# Residue replacements in a minibinder against ribosome maturation factor RimP

The target was ribosome maturation factor RimP from Acholeplasmataceae.

Target sequence: MNFDKITNIITEILKELNMKLYSIKFKNEFGAQILEILIDEENLSHDIIEPINNKIIEAVSDELPDSVFLEVSSVGLERPLNNIEEVKAHKGGFLHIVSDFYKGDAVLEDVKEDVLVIAANQKGRKVIKEIPYSKISKIRKAIKF

Starting minibinder sequence: RIIIEVDSDEEIVRLARRKKRELRKTATVLPSFFYADGERVANFLIQRPGEPLQTMHIVIKPN

Computed backbone of the complex, before any changes:
Amino acid sequence: MNFDKITNIITEILKELNMKLYSIKFKNEFGAQILEILIDEENLSHDIIEPINNKIIEAVSDELPDSVFLEVSSVGLERPLNNIEEVKAHKGGFLHIVSDFYKGDAVLEDVKEDVLVIAANQKGRKVIKEIPYSKISKIRKAIKF
Amino acid sequence: RIIIEVDSDEEIVRLARRKKRELRKTATVLPSFFYADGERVANFLIQRPGEPLQTMHIVIKPN
């Protein structure tokens, strides 16, 4: 599998649609090898993503082993938040945070001077925590079910 | 369009493989997945000589 060639093909297809590739990675899931393609868009409907998916699979099918499935989705549902400005923009939203003393889901209540004020559920109680952004190793959007 | 509901994500992959195997007896089949509007869709791009390109969808919803 020529990963660089596949990446270039997908990038050009998305560029023609004024879209950007967020990531392309290979994963094993549900007994299958999956090439995951994330588009840097917040929310793509069926009507938008279906023709994109068809274009991509048609263009890269010869480069894919028969055992590999292509999967196309948007990044926006669980998008990593890469800087404090993106975190501020997600105020009021549901997050997943990884730090040395807190790892889990929480609601972002506020951001004050680069300190996140979060509401977490610990043992059935709402607990307010303040975590400096500098102490967070990973932070992303999360889906509350 | 065919709508099939499955109970687990492992069944999603098994169904997609089986369907690809069945369809490729008569056509060139390019399977993929996409995720949109809270649903995973198994998408099959179907190519037959002398015919327009066709698609088939299996909508896969975990229960």

All structures and all effects of the replacements described here were computed, the effects from interface scores, and none was measured by experiment.

## E10->D

The replacement E10->D, in helix 1 of the binder, had almost no predicted effect on binding. In the starting design, E10 made only marginal contact with target F30, and D10 made no lasting contact at all. Binder V13, one turn further along the helix, gained a contact with target F69. Aspartate keeps the negative charge and is only slightly shorter, which probably explains why so little changed. The starting design remained the current lead.

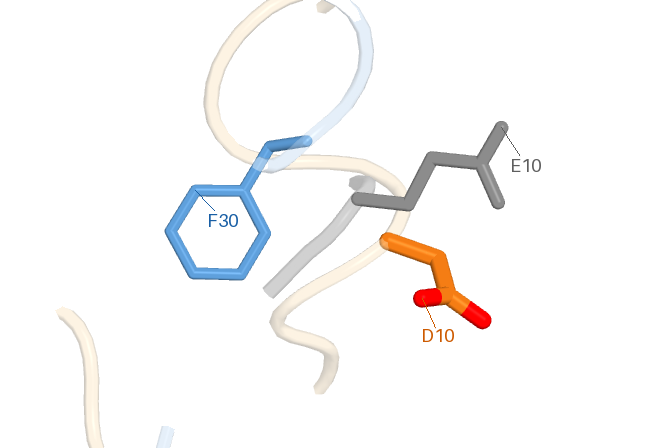
Close-up of E10->D near target F30, with the old side chain in gray, the new one in orange and the target residue in blue. The close-ups each come from a single predicted structure, whose polar contacts are dashed; the text goes by what most predictions agree on, which may be fewer bonds.

## L53->F

The mutant L53->F, altered in a binder loop, was predicted to bind about as tightly as the current lead. L53 had only grazed target E58, whereas F53 lay firmly against it. At the same time, binder L45 in strand 3 lost its own contact with E58. One hydrophobic contact thus seems to have been exchanged for another, with no net gain. The starting design was kept.

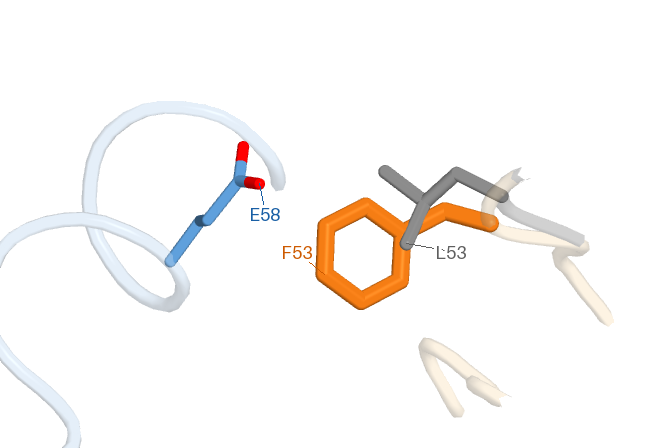
Close-up of L53->F beside target E58.

## S32->V

The predicted effect of S32->V, in binder strand 2, was negative. S32 hydrogen-bonded to target N53 and rested against I57 and L70. The mutant gave no reliable modelled pose, so its contacts could not be compared. Valine has no side-chain group able to hydrogen-bond to N53, and this loss is a likely contributor. The starting design was still the current lead.

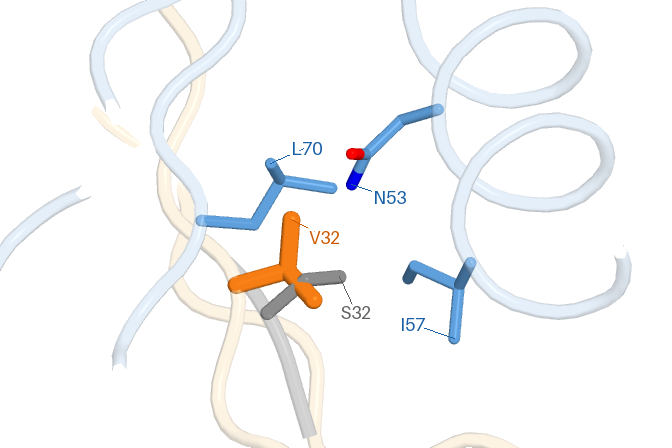
Close-up of S32->V with target N53, I57 and L70.

## N43->L

With N43->L, in binder strand 3, predicted affinity increased. N43 had formed a hydrogen bond with target N54, while L43 made only light contact with E50, N53 and N54. Elsewhere, binder V13 gained F69, but R17 lost its contact with F69 and L45 lost E58. These contacts do not explain the improvement, since the mutant appeared to lose more than it gained. N43->L was carried forward, and the design containing it became the current lead.

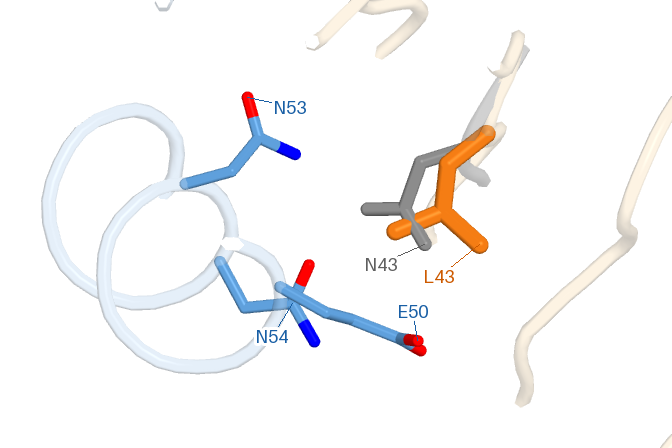
Close-up of N43->L with target E50, N53 and N54.

## R17->L/F33->M

The double mutant R17->L/F33->M was predicted to bind more weakly than the current lead. In helix 1, the side chain of R17 had hydrogen-bonded to the backbone of target G31, and L17 made no lasting contact. In strand 2, M33 kept the contacts of F33 with F69 and E71, added I34, and preserved the backbone hydrogen bonds with L70 and V72. Binder K20 also lost its hydrogen bond to the backbone of D66, and Y35 its contact with S73. The loss of polar contacts from the helix may account for the decrease, although the two replacements were not tested separately. Neither was retained.

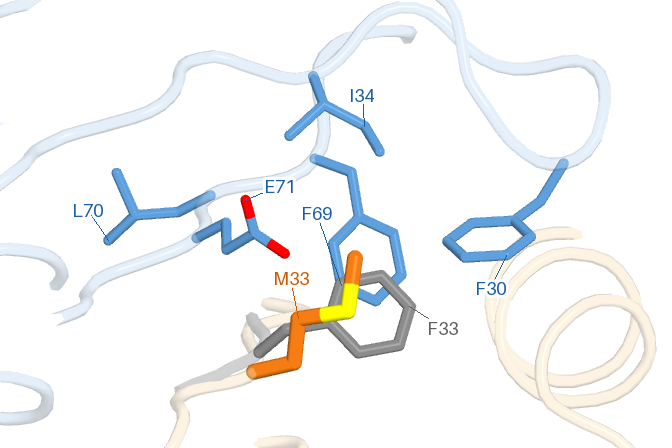
Close-up of F33->M with target F30, I34, F69, L70 and E71.

## L45->Y/L53->V

Replacing two leucines together, L45->Y in strand 3 and L53->V in the nearby loop, was predicted to impair binding. Y45 kept the contacts of L45 with target N54 and I57 and added E58, while V53 lost the faint contact of L53 with E58. Binder P31 also gained a backbone hydrogen bond with target L70. On contacts alone the mutant looked no poorer than its parent, so the decrease remains unexplained and cannot be assigned to either position. The current lead was unchanged.

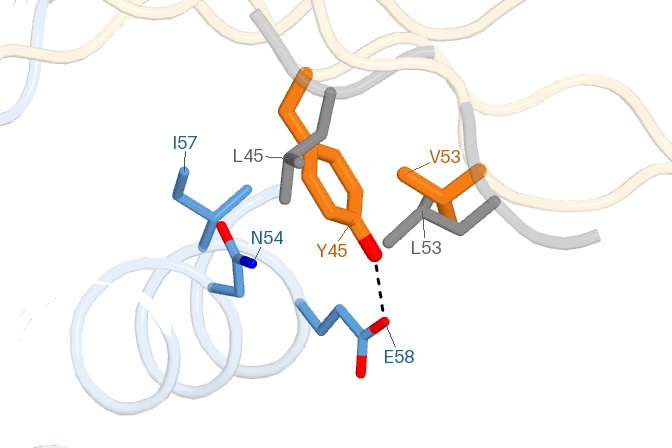
Close-up of L45->Y/L53->V with target N54, I57 and E58.

## V13->W/K20->R

For V13->W/K20->R, both in helix 1, predicted affinity was essentially unchanged. W13 kept the contacts of V13 with target F30, A32 and F69 and reached I34 as well. R20 retained the hydrogen bond to the backbone of D66 and also lay against F69. Binder R17 gained contacts with F30 and F69, and R24 formed a salt bridge with D66. Against this, A16 lost F69, L30 lost I57 and S32 lost L70. The larger side chains probably gained contact in the helix at the expense of contacts elsewhere. The mutant did not replace the current lead.

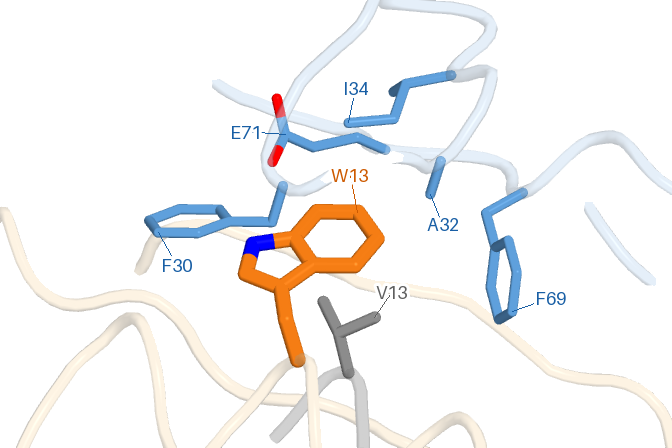
Close-up of V13->W, with the old binder laid onto the new pose, and target F30, A32, I34, F69 and E71.

## S32->Y

The mutant S32->Y was predicted to bind far more weakly. In the current lead, S32 still hydrogen-bonded to target N53 and touched L70. No dependable pose was obtained for the mutant. Tyrosine, unlike valine, carries a hydroxyl group, so the ability to hydrogen-bond was evidently not sufficient here. Its much larger side chain was probably too bulky for the space occupied by serine. S32 was therefore kept.

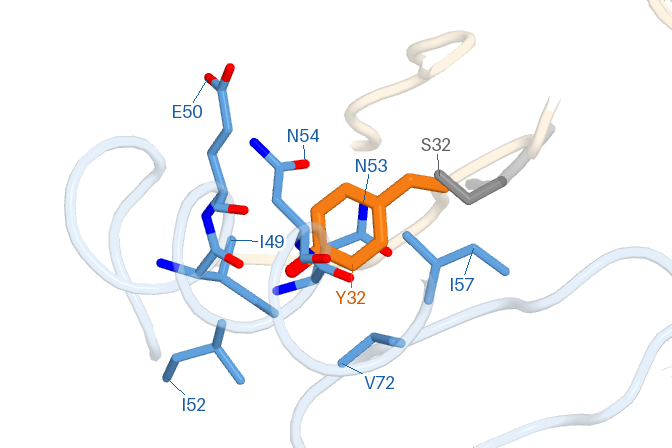
Close-up of S32->Y, with the mutant laid onto the earlier design's pose, and target I49, E50, I52, N53, N54, I57 and V72.

## F34->A

Truncating the neighbouring residue, F34->A, had a strongly negative predicted effect. F34 in strand 2 was in contact with target H46, I49, E50, N53 and V72, a broader set than any other binder side chain touched. The model of the mutant was not reliable enough to show what remained. Alanine is far too small to cover the same surface, which plausibly explains the large decrease. F34 stayed in the current lead.

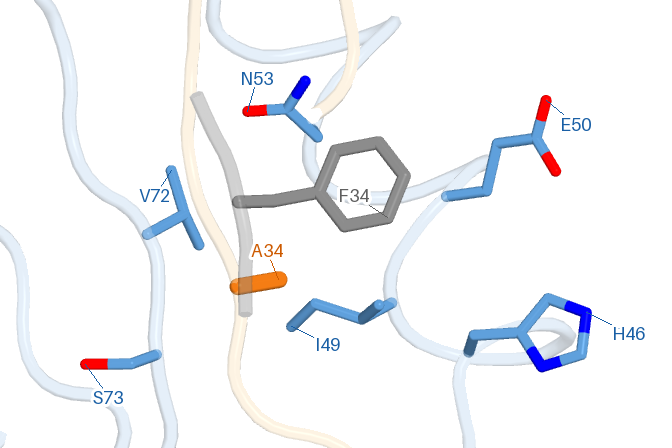
Close-up of F34->A with target H46, I49, E50, N53, V72 and S73.

## E10->K

Position 10 was next given the opposite charge, and E10->K was predicted to weaken binding greatly. In the current lead, E10 lay against target F30. The mutant yielded no trustworthy pose, so no direct cause could be seen. As E10->D had been neutral, the reversal of charge is a more likely reason than the loss of a few atoms of contact. The replacement was not carried forward.

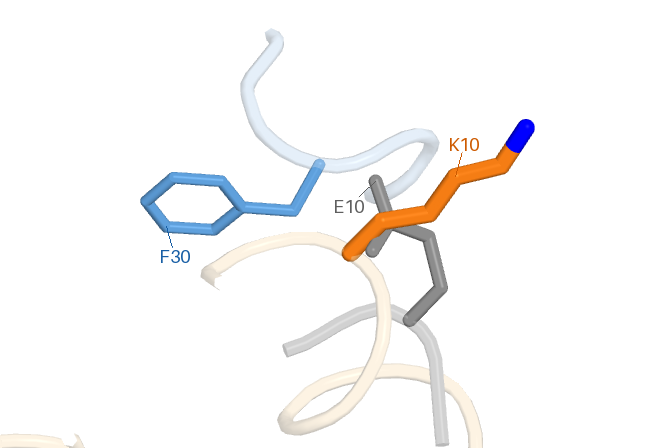
Close-up of E10->K near target F30.

## E39->R

E39->R, in strand 3, was predicted to improve binding by a large margin. Neither E39 nor R39 made a lasting contact with the target. Elsewhere, binder R17 gained a hydrogen bond to the backbone of F30 and a contact with G31. However, D9 lost F30 and came close to the like-charged E29, and V13 lost A32 and F69. The contacts therefore do not account for the size of the effect. A positive charge in place of a negative one may have suited the several acidic residues at the target site, even without touching them. The design with N43->L and E39->R became the current lead.

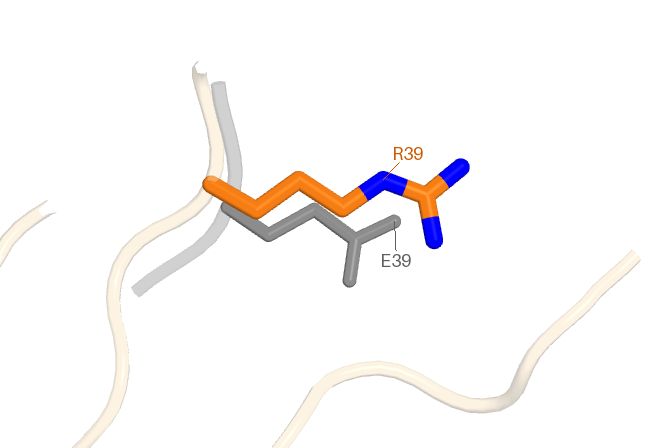
Close-up of E39->R, where no target residue is close enough to be drawn.

## E10->S/A36->T

The pair E10->S/A36->T left predicted affinity about where it was. S10 maintained the contact with target F30. In strand 2, T36 kept the contact of A36 with H46 and added side-chain hydrogen bonds to the backbone of L44 and H46. Binder L30 lost its contact with S61. The new hydrogen bonds brought no visible net benefit, perhaps because polar groups must give up water to form them. The current lead was retained.

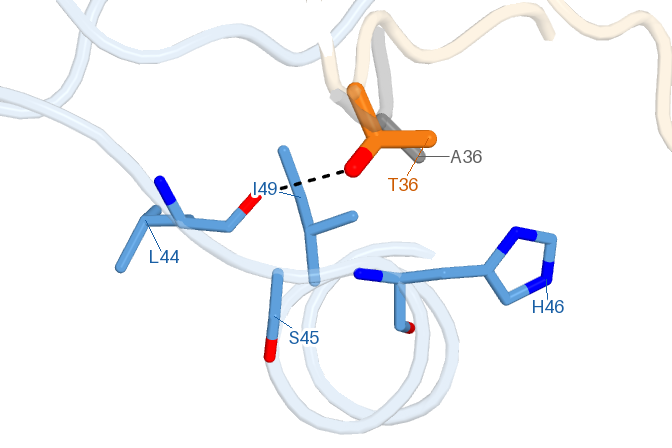
Close-up of A36->T with target L44, S45, H46 and I49.

## R17->F/F33->L

With R17->F/F33->L, predicted affinity decreased. R17 had hydrogen-bonded to the backbone of target F30 and G31 and had also touched G31, A32 and F69. F17 kept only F69. L33 reproduced all the contacts of F33, including the backbone hydrogen bonds. K20 gained a contact with D66, and D9 was no longer close to E29, but L30 lost S61. Phenylalanine cannot replace the hydrogen bonds of arginine, which may explain the result, though a contribution from position 33 cannot be excluded. Both original residues were kept.

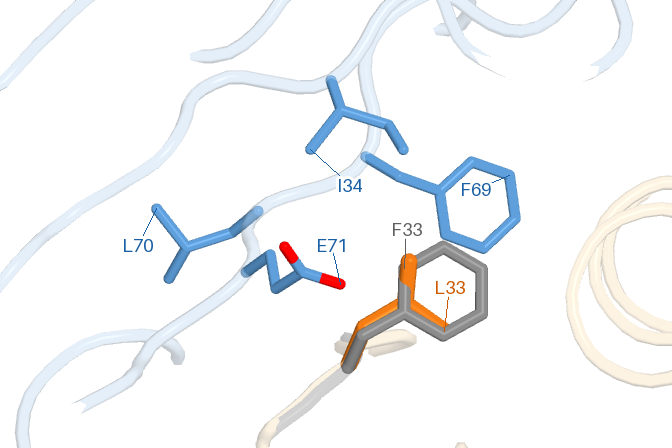
Close-up of F33->L with target I34, F69, L70 and E71.

## R17->Y/A36->E

R17->Y/A36->E was predicted to bind far more weakly than the current lead. Y17, like F17, touched only target F69 and made none of the hydrogen bonds of R17. E36 remained against H46 and gained a hydrogen bond to it. Binder L45 gained N54, whereas L30 lost S61 and F34 lost V72. The loss of the arginine contacts is again a plausible cause, but the added negative charge at position 36 may also have contributed. The pair was not carried forward.

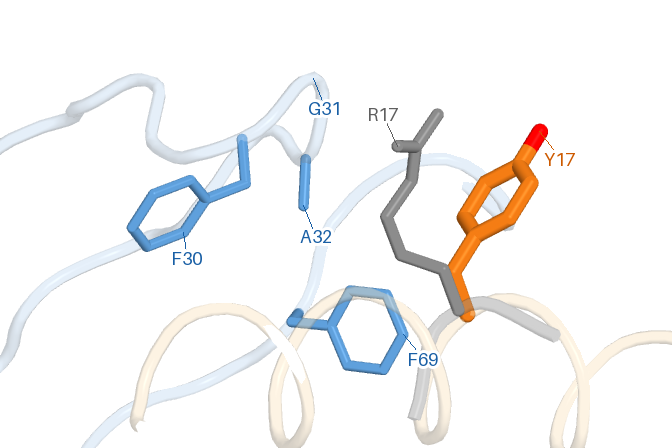
Close-up of R17->Y with target F30, G31, A32 and F69.

## T55->V

T55->V, in strand 4, produced no appreciable change in predicted binding. T55 had no lasting contact with the target, and V55 only brushed against E50. Binder L30 lost its contact with S61. A small change in a side chain at the margin of the interface would be expected to matter little. T55 remained in the current lead.

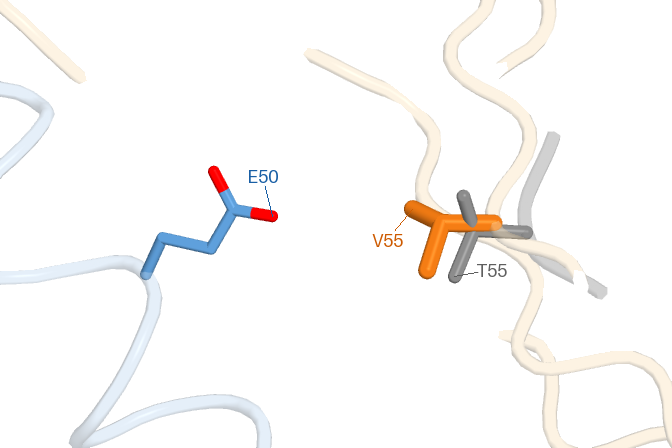
Close-up of T55->V near target E50.

## L53->Q/H57->L

The predicted effect of L53->Q/H57->L was positive. Q53 made only slight contact with target E58. In strand 4, L57 gave up the hydrogen bond of H57 to E50 and retained just a light contact with H46. Around them, binder R1 formed a salt bridge with E50, V41 reached H46 and L43 reached N54. The new salt bridge may have compensated for the lost hydrogen bond, but the two replacements cannot be separated. Both were carried forward.

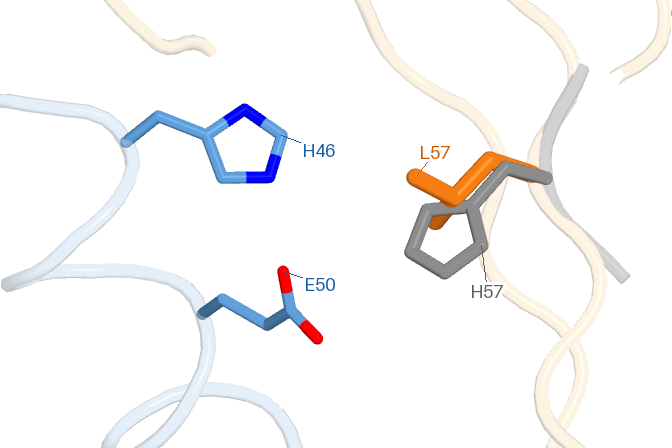
Close-up of H57->L with target H46 and E50.

## The best design

The best design combined N43->L, E39->R, L53->Q and H57->L, and its predicted affinity was far higher than that of the starting design.

Best minibinder sequence: RIIIEVDSDEEIVRLARRKKRELRKTATVLPSFFYADGRRVALFLIQRPGEPQQTMLIVIKPN

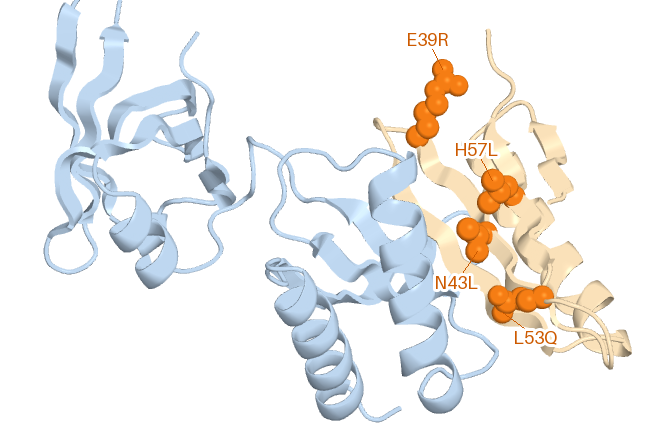
The whole final complex, with the target in pale blue, the binder in pale orange and the side chains that differ from the start as orange spheres.

## What this target wants from a binder

The predictions favored a binder whose strand 2 pairs with the target strand containing F69 to S73. Within it, position 34 needed a large aromatic side chain to cover H46, I49, E50, N53 and V72. Position 32 needed a small polar one beside N53, as both valine and tyrosine were unfavorable. Phenylalanine at position 33 remained the safest choice. Methionine and leucine preserved its contacts, but were tested only alongside changes at R17.

In helix 1, arginine at position 17 was favored for its hydrogen bonds to the target backbone around F30 and G31. Leucine, phenylalanine and tyrosine each accompanied a decrease, always with a second replacement. Position 10 tolerated aspartate and, in a pair, serine, but lysine should be avoided.

At the edge of the interface, leucine was favored at position 43 and arginine at position 39, although the contacts explained neither preference well. Basic residues also met acidic ones on the target: R1 with E50, R24 with D66, and R40 with E29 and E71. Glutamine at 53 with leucine at 57 was favorable only as a tested pair. Added contacts alone were a poor guide, since several mutants gained them without any predicted improvement.